Mutating an antibody Fv against SdhE

The starting design is an antibody Fv that sits against a mostly helical face of the FAD assembly factor SdhE, from the Terrabacteria group. All structures and changes in binding described here are computed predictions, not experimental observations.

Target: MNPQLLRHLWSLVERSQSSHLLALDDHGLVCWLLEQFVGQQPINQSEADQLHHYIRDKIPLIRDLAQEH

Starting design: VH: QVQLVQSGGGLVKPGGSLRLSCAASGFTFSSYDMSWIRQAPGKGLEWVSDISSDGSKTEYADFVKGRLTISRDNVKNSMYLHMNSLRVEDTAVYYCARRDDGLDVWGQGTLVTVSA VL: EIVMTQSPGTLSLSPGETATLSCRASQMVPRIWLAWYQQRRGQAPRLLIYGASTRATDTPDRFRGSGSGTDFILTISRLEPEDFAVYYCQYHPEGPSTFGQGTKLEIK

Predicted starting complex, target first:
């Protein structure tokens, strides 16, 4: 996956309100982050599929980071 | 001139087998994920199976798992649906389609009829 | 599993009118995975709209897609005789995808 996509995703996670992220179930978290990402940076279907898989793999980490703040 | 041409349908009895073929031309076949979609007579569209561009990943609808197998041959620019243990409810027109931004290229459809 | 529900089931209109077709997802769907298809009688489906609002190649500008979250709309302005067909929405992530049950647009 393109390293710039990863940097932008983690920047988005960091900027997102922790209470909102923690309120979402697995599906909701993945879809919300992807929708926010696409709204800020255009991507093609292949990039969207890669981000989808990556976010699903990282749900526990995203939640852990959100709980720290 | 982007095109998907299908073949291999027909009439079979319950428990029978068929292989559907989808031949691609006019584009770089090995660069695209592919799908099978079916449509029972008078009914809507139903997703059946996907295969990744290199063939390394496959997905199946729950109703066909264990009976249908998707495959592709990137040298022959063709995709296949191997159908086994066919049931009357598998009667449908089967479409192959290219996945890009949505399913942007469709084959003409192949009728499969499963009847005692 | 995401269920896509289309309404109305059948819509009867005359050429020149405007059609509004609805597609509702059982859970939030990102716009990038929302597509619309047209199927004329006896033909294969064809892609009309992808990314919820982007017209596919050869889709006339009278077709407009809109919506986000769980609610999506296909609007067809100035209906022409060839527009009387069945329309499907699709949620198409990588992996299992789902079609709506279709809206039949028929001539009054």
């Amino acid at each position: 996956m393109n390293p710039q996509l990863l940097r932008h995703l983690w920047s988005l996670v960091e900027r997102s309100q922790s209470s909102h992220l923690l309120a979402l179930d697995d599906h909701g978290l993945v879809c919300w982050l992807l929708e926010q990402f696409v709204g800020q940076q255009p991507i093609n279907q292949s990039e969207a599929d890669q981000l989808h898989h990556y976010i699903r793999d990282k749900i526990p980490l995203i939640r852990d980071l959100a709980q720290e703040h | 001139q982007v095109q998907l041409v299908q073949s291999g349908g027909g009439l079979v009895k319950p428990g029978g087998s068929l292989r559907l073929s989808c031949a691609a031309s006019g584009f770089t076949f090995s660069s695209y994920d592919m799908s099978w979609i079916r449509q029972a007579p008078g009914k809507g569209l139903e997703w059946v199976s996907d295969i990744s561009s290199d063939g390394s990943k496959t997905e199946y609808a729950d109703f066909v798992k264990g009976r249908l197998t998707i495959s592709r041959d990137n040298v022959k620019n063709s995709m296949y649906l191997h159908m086994n243990s066919l049931r009357v409810e598998d009667t449908a027109v089967y479409y192959c389609a290219r996945r890009d931004d949505g399913l942007d290229v469709w084959g003409q459809g192949t009728l499969v009829t499963v009847s005692a | 599993e995401i269920v896509m529900t289309q309404s109305p089931g059948t819509l009867s209109l005359s050429p020149g009118e405007t059609a509004t077709l609805s597609c509702r997802a059982s859970q939030m769907v990102p716009r990038i995975w929302l597509a619309w298809y047209q199927q004329r009688r006896g033909q294969a489906p064809r892609l009309l709209i992808y990314g919820a609002s982007t017209r596919a190649t050869d889709t006339p500008d009278r077709f407009r897609g809109s919506g986000s979250g769980t609610d999506f709309i296909l609007t067809i302005s100035r209906l022409e005789p060839e527009d009387f067909a069945v329309y499907y929405c699709q949620y198409h992530p990588e992996g299992p995808s789902t079609f709506g049950q279709g809206t039949k647009l028929e001539i009054k």

Numbering is sequential along each chain. Antibody residues carry VH or VL, and residues without a prefix belong to SdhE.

CDR-L1 supplies much of the interface. VL Gln27, VL Met28 and VL Pro30 lie along the helix from His27 to Glu35, and VL Arg31 forms a salt bridge with Glu35. VL Ile32 reaches Gln45 and Ala48, while VL Trp33 spans Leu34 and His52. In CDR-L3, VL Glu94 hydrogen bonds to His53. In CDR-H3, VH Asp101 rests against Gln45 and VH Arg99 pairs with Asp49, which also has the like charges of VH Asp33 and VL Glu94 nearby.

1. What happens with VL Pro30Val and VL Pro93Leu? The first proline rests on Cys31 and Leu34, and the second only grazes Asp49. The pair is predicted to improve binding, and this mutant becomes the current lead. The valine adds contact with Glu35, the leucine reaches His52, and new hydrogen bonds link VH Gly102 to Gln45 and VL Trp33 to Asp49. The loops may settle more closely, though neither mutation can be credited alone.

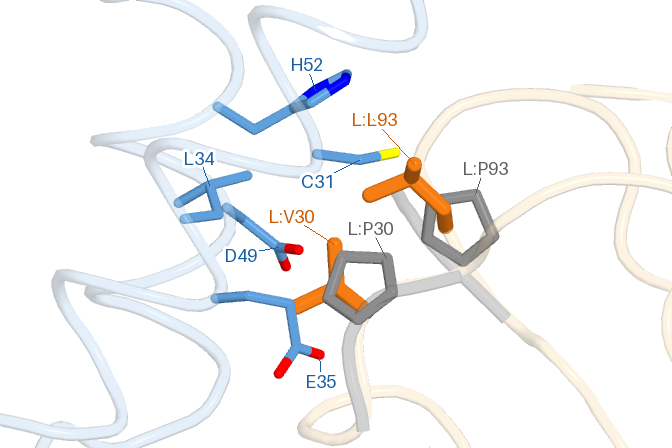
VL Pro30Val and VL Pro93Leu beside Cys31, Leu34, Glu35, Asp49 and His52, with old side chains gray, new ones orange and target residues blue. Dashes in these pictures mark polar contacts in a single prediction; the discussion ignores those that don't recur across predictions.

2. How do VH Gly102Leu and VL Tyr50Lys fare? The glycine's backbone hydrogen bonds to Gln45, which the framework tyrosine just brushes. Computed binding goes down. Neither new residue keeps a steady contact, and VL Ile32 also loses its backbone bond to Gln45. A side chain in place of glycine may disturb the fit around that glutamine.

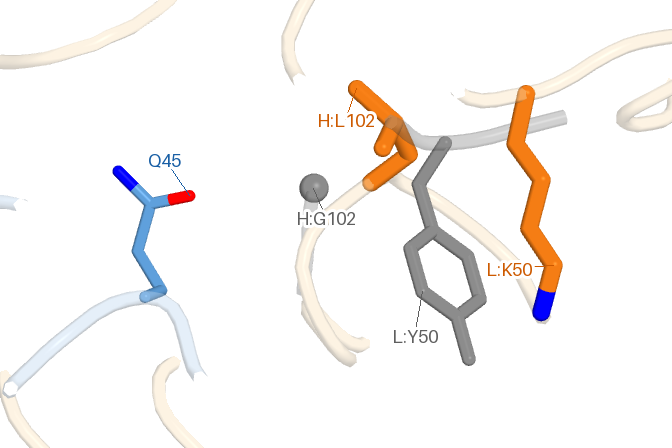
VH Gly102Leu and VL Tyr50Lys with Gln45.

3. What about VH Asp101Ser with VL Trp33Leu? The aspartate lies against Gln45, while the tryptophan covers Leu34, Gln45, Ala48 and His52 and hydrogen bonds to Asp49. This mutant is a poorer predicted binder. The serine skims Asn44 and Gln45, the leucine retains only Gln45, and VH Arg99 loses its salt bridge. Leucine may be a poor shape for the space between the helices.

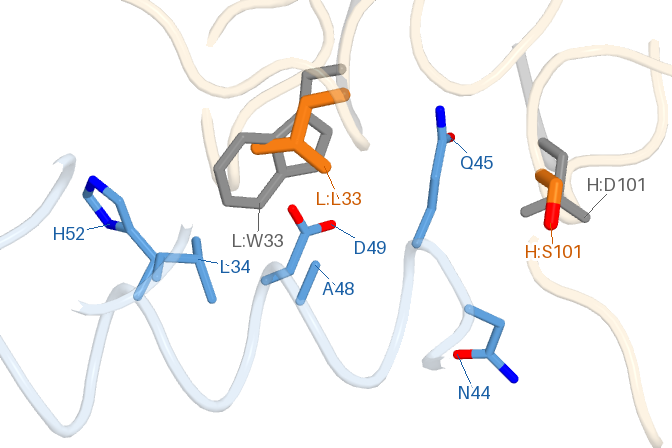
VL Trp33Leu and VH Asp101Ser with Leu34, Asn44, Gln45, Ala48, Asp49 and His52.

4. What follows from VH Asp101Asn and the reversion VL Val30Pro? The aspartate contacts Gln45, and the valine meets Cys31, Leu34 and Glu35. The mutations are expected to reduce affinity. The asparagine hardly reaches Gln45, the proline gives up Glu35, and VL Ile32 leaves Ile43, which suggests looser packing overall.

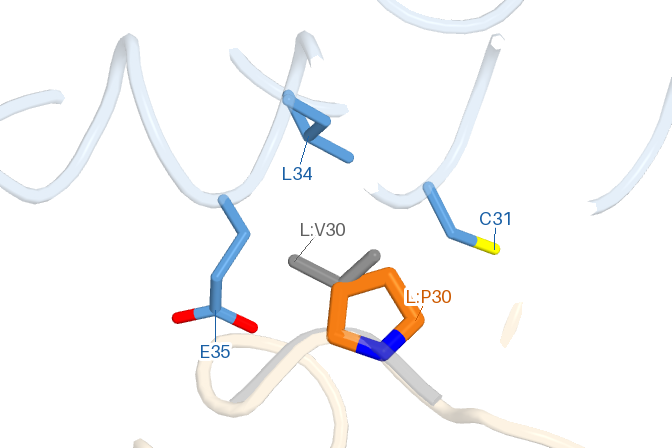
VL Val30Pro with Cys31, Leu34 and Glu35.

5. And if VH Asp101Asn comes with VL Leu93Pro? The outgoing residues lean on Gln45 and His52, respectively. Computed binding is about the same, so the current lead stays. The asparagine holds Gln45, the proline grazes Asp49, and VL Glu94 moves against Asp49, while VH Gly102 loses its bond to Gln45. Neither the aspartate's charge nor the leucine appears essential.

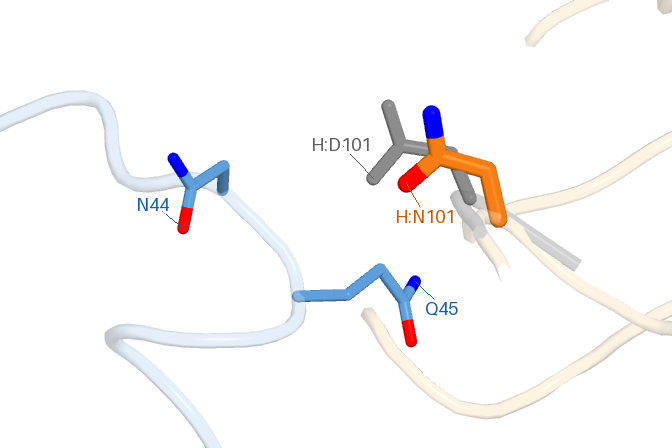
VH Asp101Asn with Asn44 and Gln45.

6. What do VL Val30Pro and VL Trp33Tyr do together? The valine touches Cys31, Leu34 and Glu35, and the tryptophan stretches from Leu34 to Asp49 and His52. Predicted affinity is essentially unchanged, and neither mutation is kept. The proline again misses Glu35, but the tyrosine hydrogen bonds to the Asp49 side chain and the backbone of Ala48 and Asp49. These bonds may offset the lost packing.

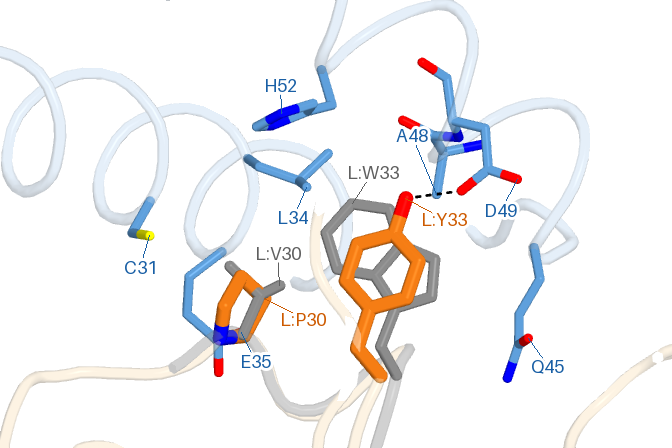
VL Trp33Tyr and VL Val30Pro with Cys31, Leu34, Glu35, Gln45, Ala48, Asp49 and His52.

7. How does the design respond to VH Gly102Ser and VL Trp33Leu? The glycine bonds to Gln45 through its backbone, and the tryptophan bridges the two helices. The pair is predicted to impair binding severely. No reliable pose emerges, so contacts cannot explain the result, although both positions were also changed in earlier mutants that lost ground.

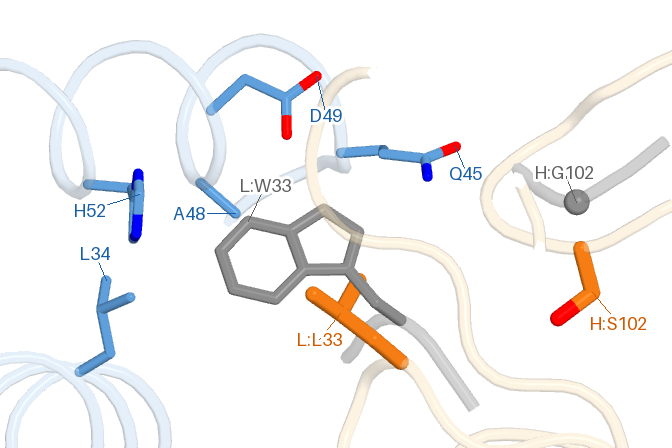
VL Trp33Leu and VH Gly102Ser with Leu34, Gln45, Ala48, Asp49 and His52.

8. What if VH Gly102Ser is paired with VL Leu93Thr? In the current lead, the glycine bonds to Gln45 and the leucine rests on His52. Computed binding drops sharply, and again the complex cannot be placed with confidence. Every mutant lacking this glycine has done poorly, hinting that its small size or flexibility matters, but each carries a second mutation.

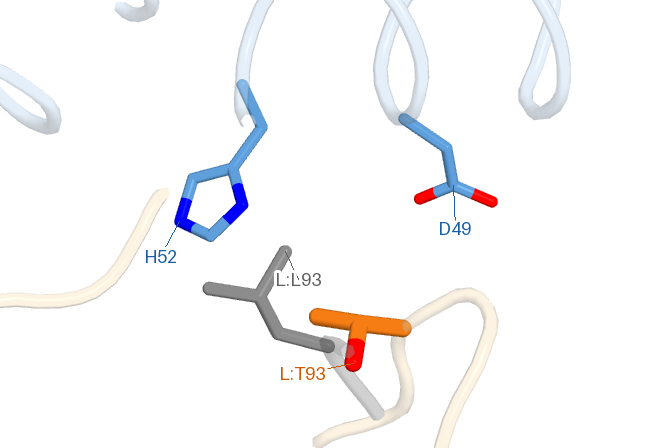
VL Leu93Thr with Asp49 and His52.

9. What is the effect of VH Asp101Ser and VL Val30Ala? The aspartate meets Gln45, and the valine sits among Cys31, Leu34 and Glu35. The result is a poorer predicted binder. Both smaller residues make only glancing contacts, and VL Ile32 loses Ile43. Alanine is probably too short to reach Leu34, which both valine and proline touch.

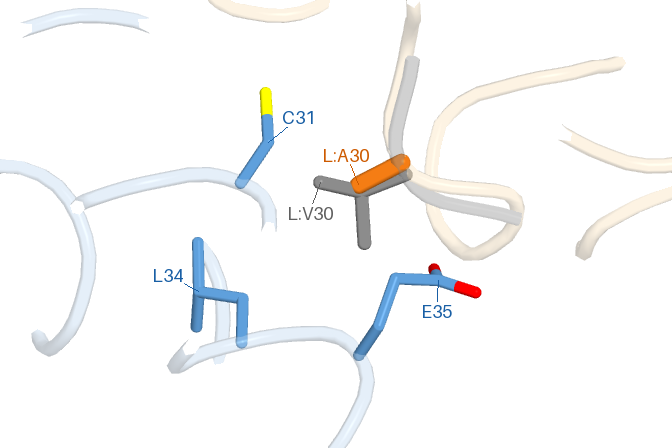
VL Val30Ala with Cys31, Leu34 and Glu35.

10. Where do VL Gln27Ser and VL Leu93Ala take the design? The glutamine lies against His27 and hydrogen bonds to it, while the leucine contacts His52. Affinity is expected to fall. The serine keeps the hydrogen bond without the packing, and the alanine only brushes Asp49 and His52. Less buried surface is a likely cause.

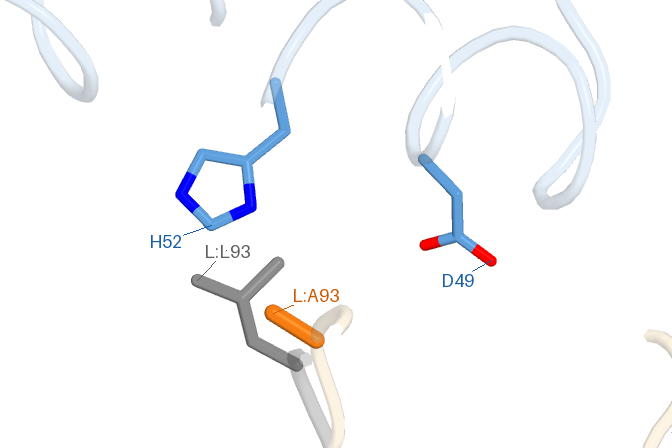
VL Leu93Ala with Asp49 and His52.

11. What comes of VL Trp33Met and VL Pro96Tyr? The tryptophan touches Leu34, Gln45, Ala48, Asp49 and His52, whereas the proline has no lasting target contact. Computed binding goes up, making this mutant the current lead. The methionine touches SdhE only lightly, the tyrosine makes no steady contact, and the VH Arg99 salt bridge is lost, so these residues do not explain the gain. It may be indirect, since VL Glu94 gains hydrogen bonds from its backbone to Asp49 and from its side chain to the His53 backbone.

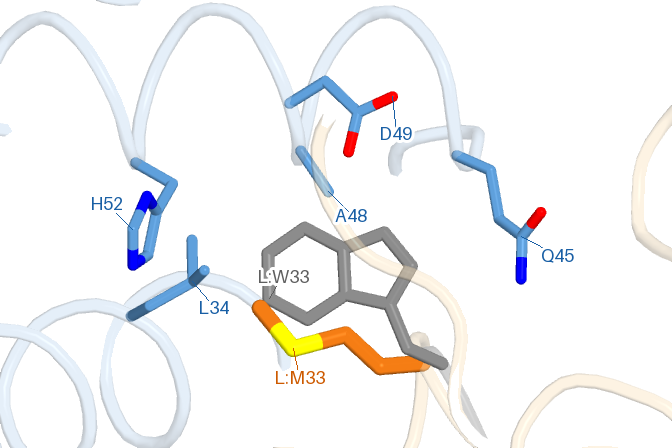
VL Trp33Met with Leu34, Gln45, Ala48, Asp49 and His52.

12. How about VL Met33Leu with VL Glu94Lys? The methionine skims Leu34, Gln45 and His52, and the glutamate hydrogen bonds with Asp49, His52 and His53. The combination is predicted to impair binding. The leucine makes only faint contacts, and the lysine lies against Asp49 with none of those bonds, although VH Arg99 regains its salt bridge. Bonding to the histidines may be worth more than a positive charge beside Asp49.

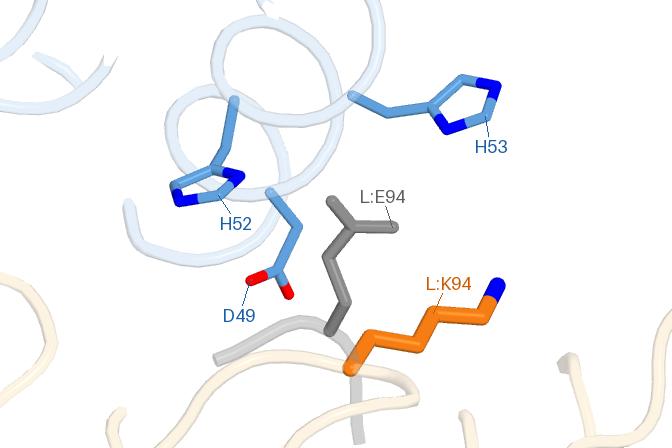
VL Glu94Lys with Asp49, His52 and His53.

13. What do VL Val30Lys and VL Glu94Asn bring? The valine nestles against Cys31, Leu34 and Glu35, and the glutamate engages Asp49 and the neighbouring histidines. This is a far poorer predicted binder, with no trustworthy pose to inspect. Lysine may fit badly on a partly nonpolar patch, and asparagine may lack the reach and charge that the histidines prefer.

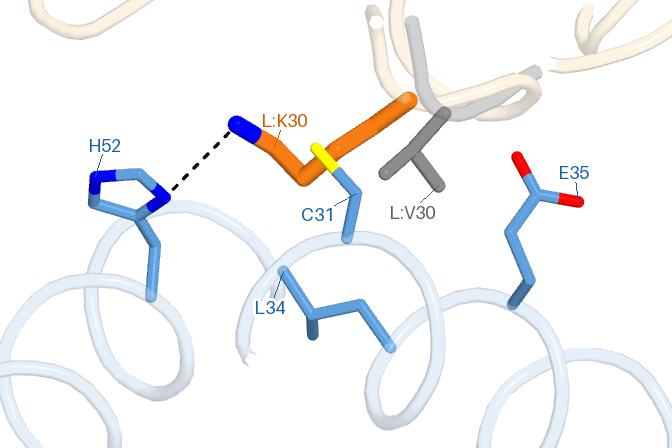
VL Val30Lys with Cys31, Leu34, Glu35 and His52.

14. What happens with VL Gln27Leu and VL Arg31Lys? The glutamine rests on His27, and the arginine holds Glu35 through packing, a backbone hydrogen bond and a salt bridge. Computed binding stays about level, and the current lead stands. The leucine still covers His27, and the lysine keeps everything but the salt bridge, which therefore seems dispensable.

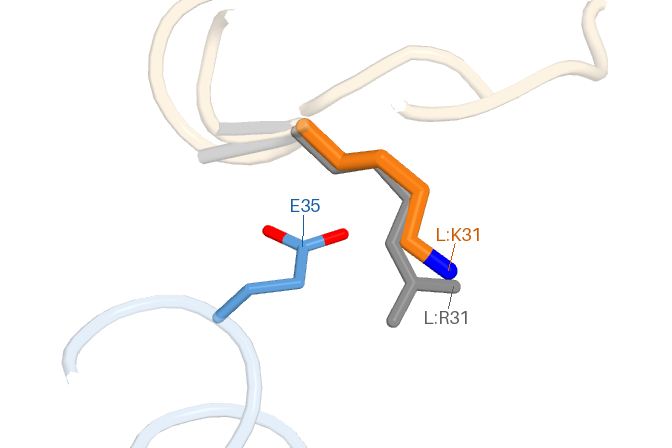
VL Arg31Lys with Glu35.

15. How do VL His92Asp and VL Leu93Phe compare with the current lead? The histidine grazes Gln45 and Asp49, and the leucine meets His52. They are expected to reduce affinity greatly. The phenylalanine touches both His27 and His52, but the aspartate finds no stable partner and VL Glu94 loses its bond to His52. Another negative charge near Asp49 may be repelled, or the ring may displace the loop.

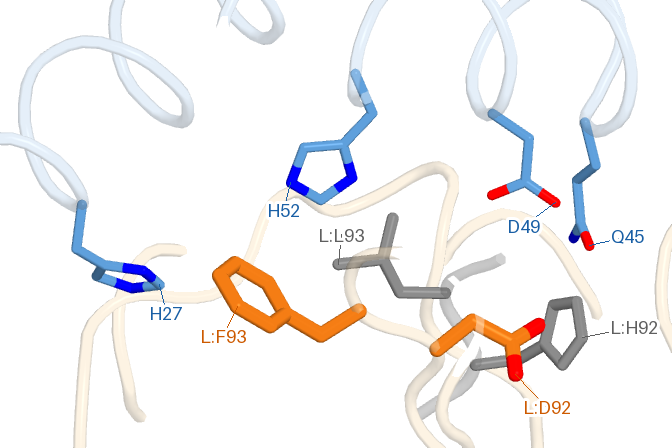
VL Leu93Phe and VL His92Asp with His27, Gln45, Asp49 and His52.

16. What results from VH Asp101Ser and VL Met28Trp? The aspartate now hydrogen bonds to the Gln45 backbone, while the methionine touches Cys31 and bonds through its own backbone to His27. The pair is expected to enhance affinity, and this mutant becomes the current lead. The tryptophan keeps the His27 bond and spreads over Gly28, Cys31 and Trp32, while the backbones of VH Ser101 and VH Asp100 bond to Gln45. The broad ring plausibly helps by covering the helix where Gly28 leaves room, though the serine may also contribute.

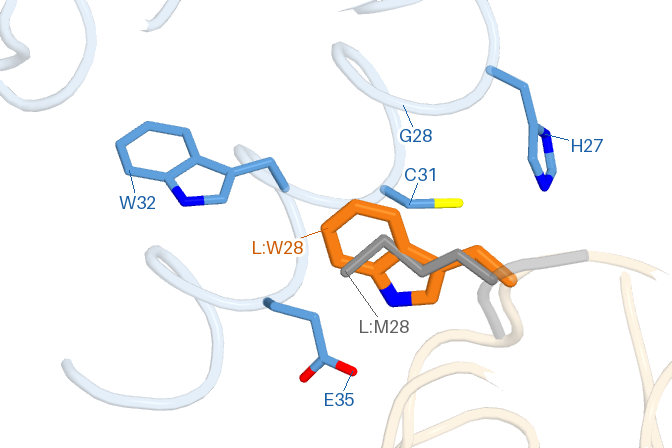
VL Met28Trp with His27, Gly28, Cys31, Trp32 and Glu35.

17. What about VH Arg99Val with VL Met33Tyr? In the current lead, the arginine again forms a salt bridge with Asp49, and the methionine lies on Ala48 and Asp49. Computed binding goes down steeply. The tyrosine hydrogen bonds to both of those residues, but the valine has no steady contact, and VH Asp100, VH Ser101 and VL Ile32 all lose their backbone bonds to Gln45. Since tyrosine was tolerated in mutant 6 and loss of the salt bridge in mutant 11, the arginine may also serve to shape CDR-H3.

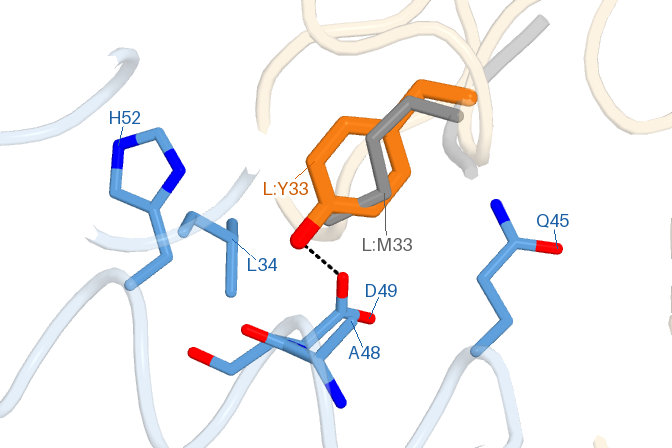
VL Met33Tyr with Leu34, Gln45, Ala48, Asp49 and His52.

The best design overall is mutant 16, a far better predicted binder than the start, with a confidently modelled interface. It carries VH Asp101Ser, VL Met28Trp, VL Pro30Val, VL Trp33Met, VL Pro93Leu and VL Pro96Tyr.

Final design: VH: QVQLVQSGGGLVKPGGSLRLSCAASGFTFSSYDMSWIRQAPGKGLEWVSDISSDGSKTEYADFVKGRLTISRDNVKNSMYLHMNSLRVEDTAVYYCARRDSGLDVWGQGTLVTVSA VL: EIVMTQSPGTLSLSPGETATLSCRASQWVVRIMLAWYQQRRGQAPRLLIYGASTRATDTPDRFRGSGSGTDFILTISRLEPEDFAVYYCQYHLEGYSTFGQGTKLEIK

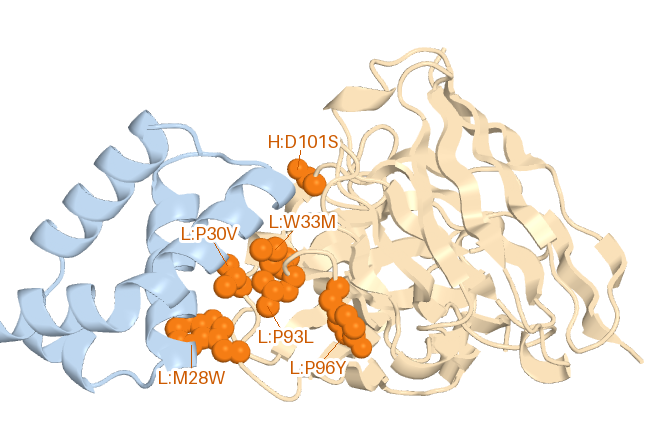
The whole final complex, with SdhE pale blue, the Fv pale orange and side chains that differ from the start as orange spheres.

What, then, does SdhE want from a binder? Along the helix from His27 to Glu35, the predictions favor nonpolar cover, with a broad aromatic at VL 28 and a compact side chain such as valine at VL 30. VL 27 and VL 31 tolerate substitutes that preserve their packing. Around Gln45, the predictions favor backbone hydrogen bonds from VL Ile32 and CDR-H3, with VH Gly102 and VH Arg99 retained. From Ala48 to His53, they favor a flexible methionine at VL 33 (introduced together with VL Tyr96), histidine at VL 92, leucine at VL 93, and glutamate at VL 94 to bond with the target's histidines.

The predictions argue against replacing VH Gly102, VH Arg99 or VL Glu94, and against leucine at VL 33, alanine or lysine at VL 30, and aspartate at VL 92 beside phenylalanine at VL 93. Because the mutations all came in pairs, each preference at a single position remains an inference.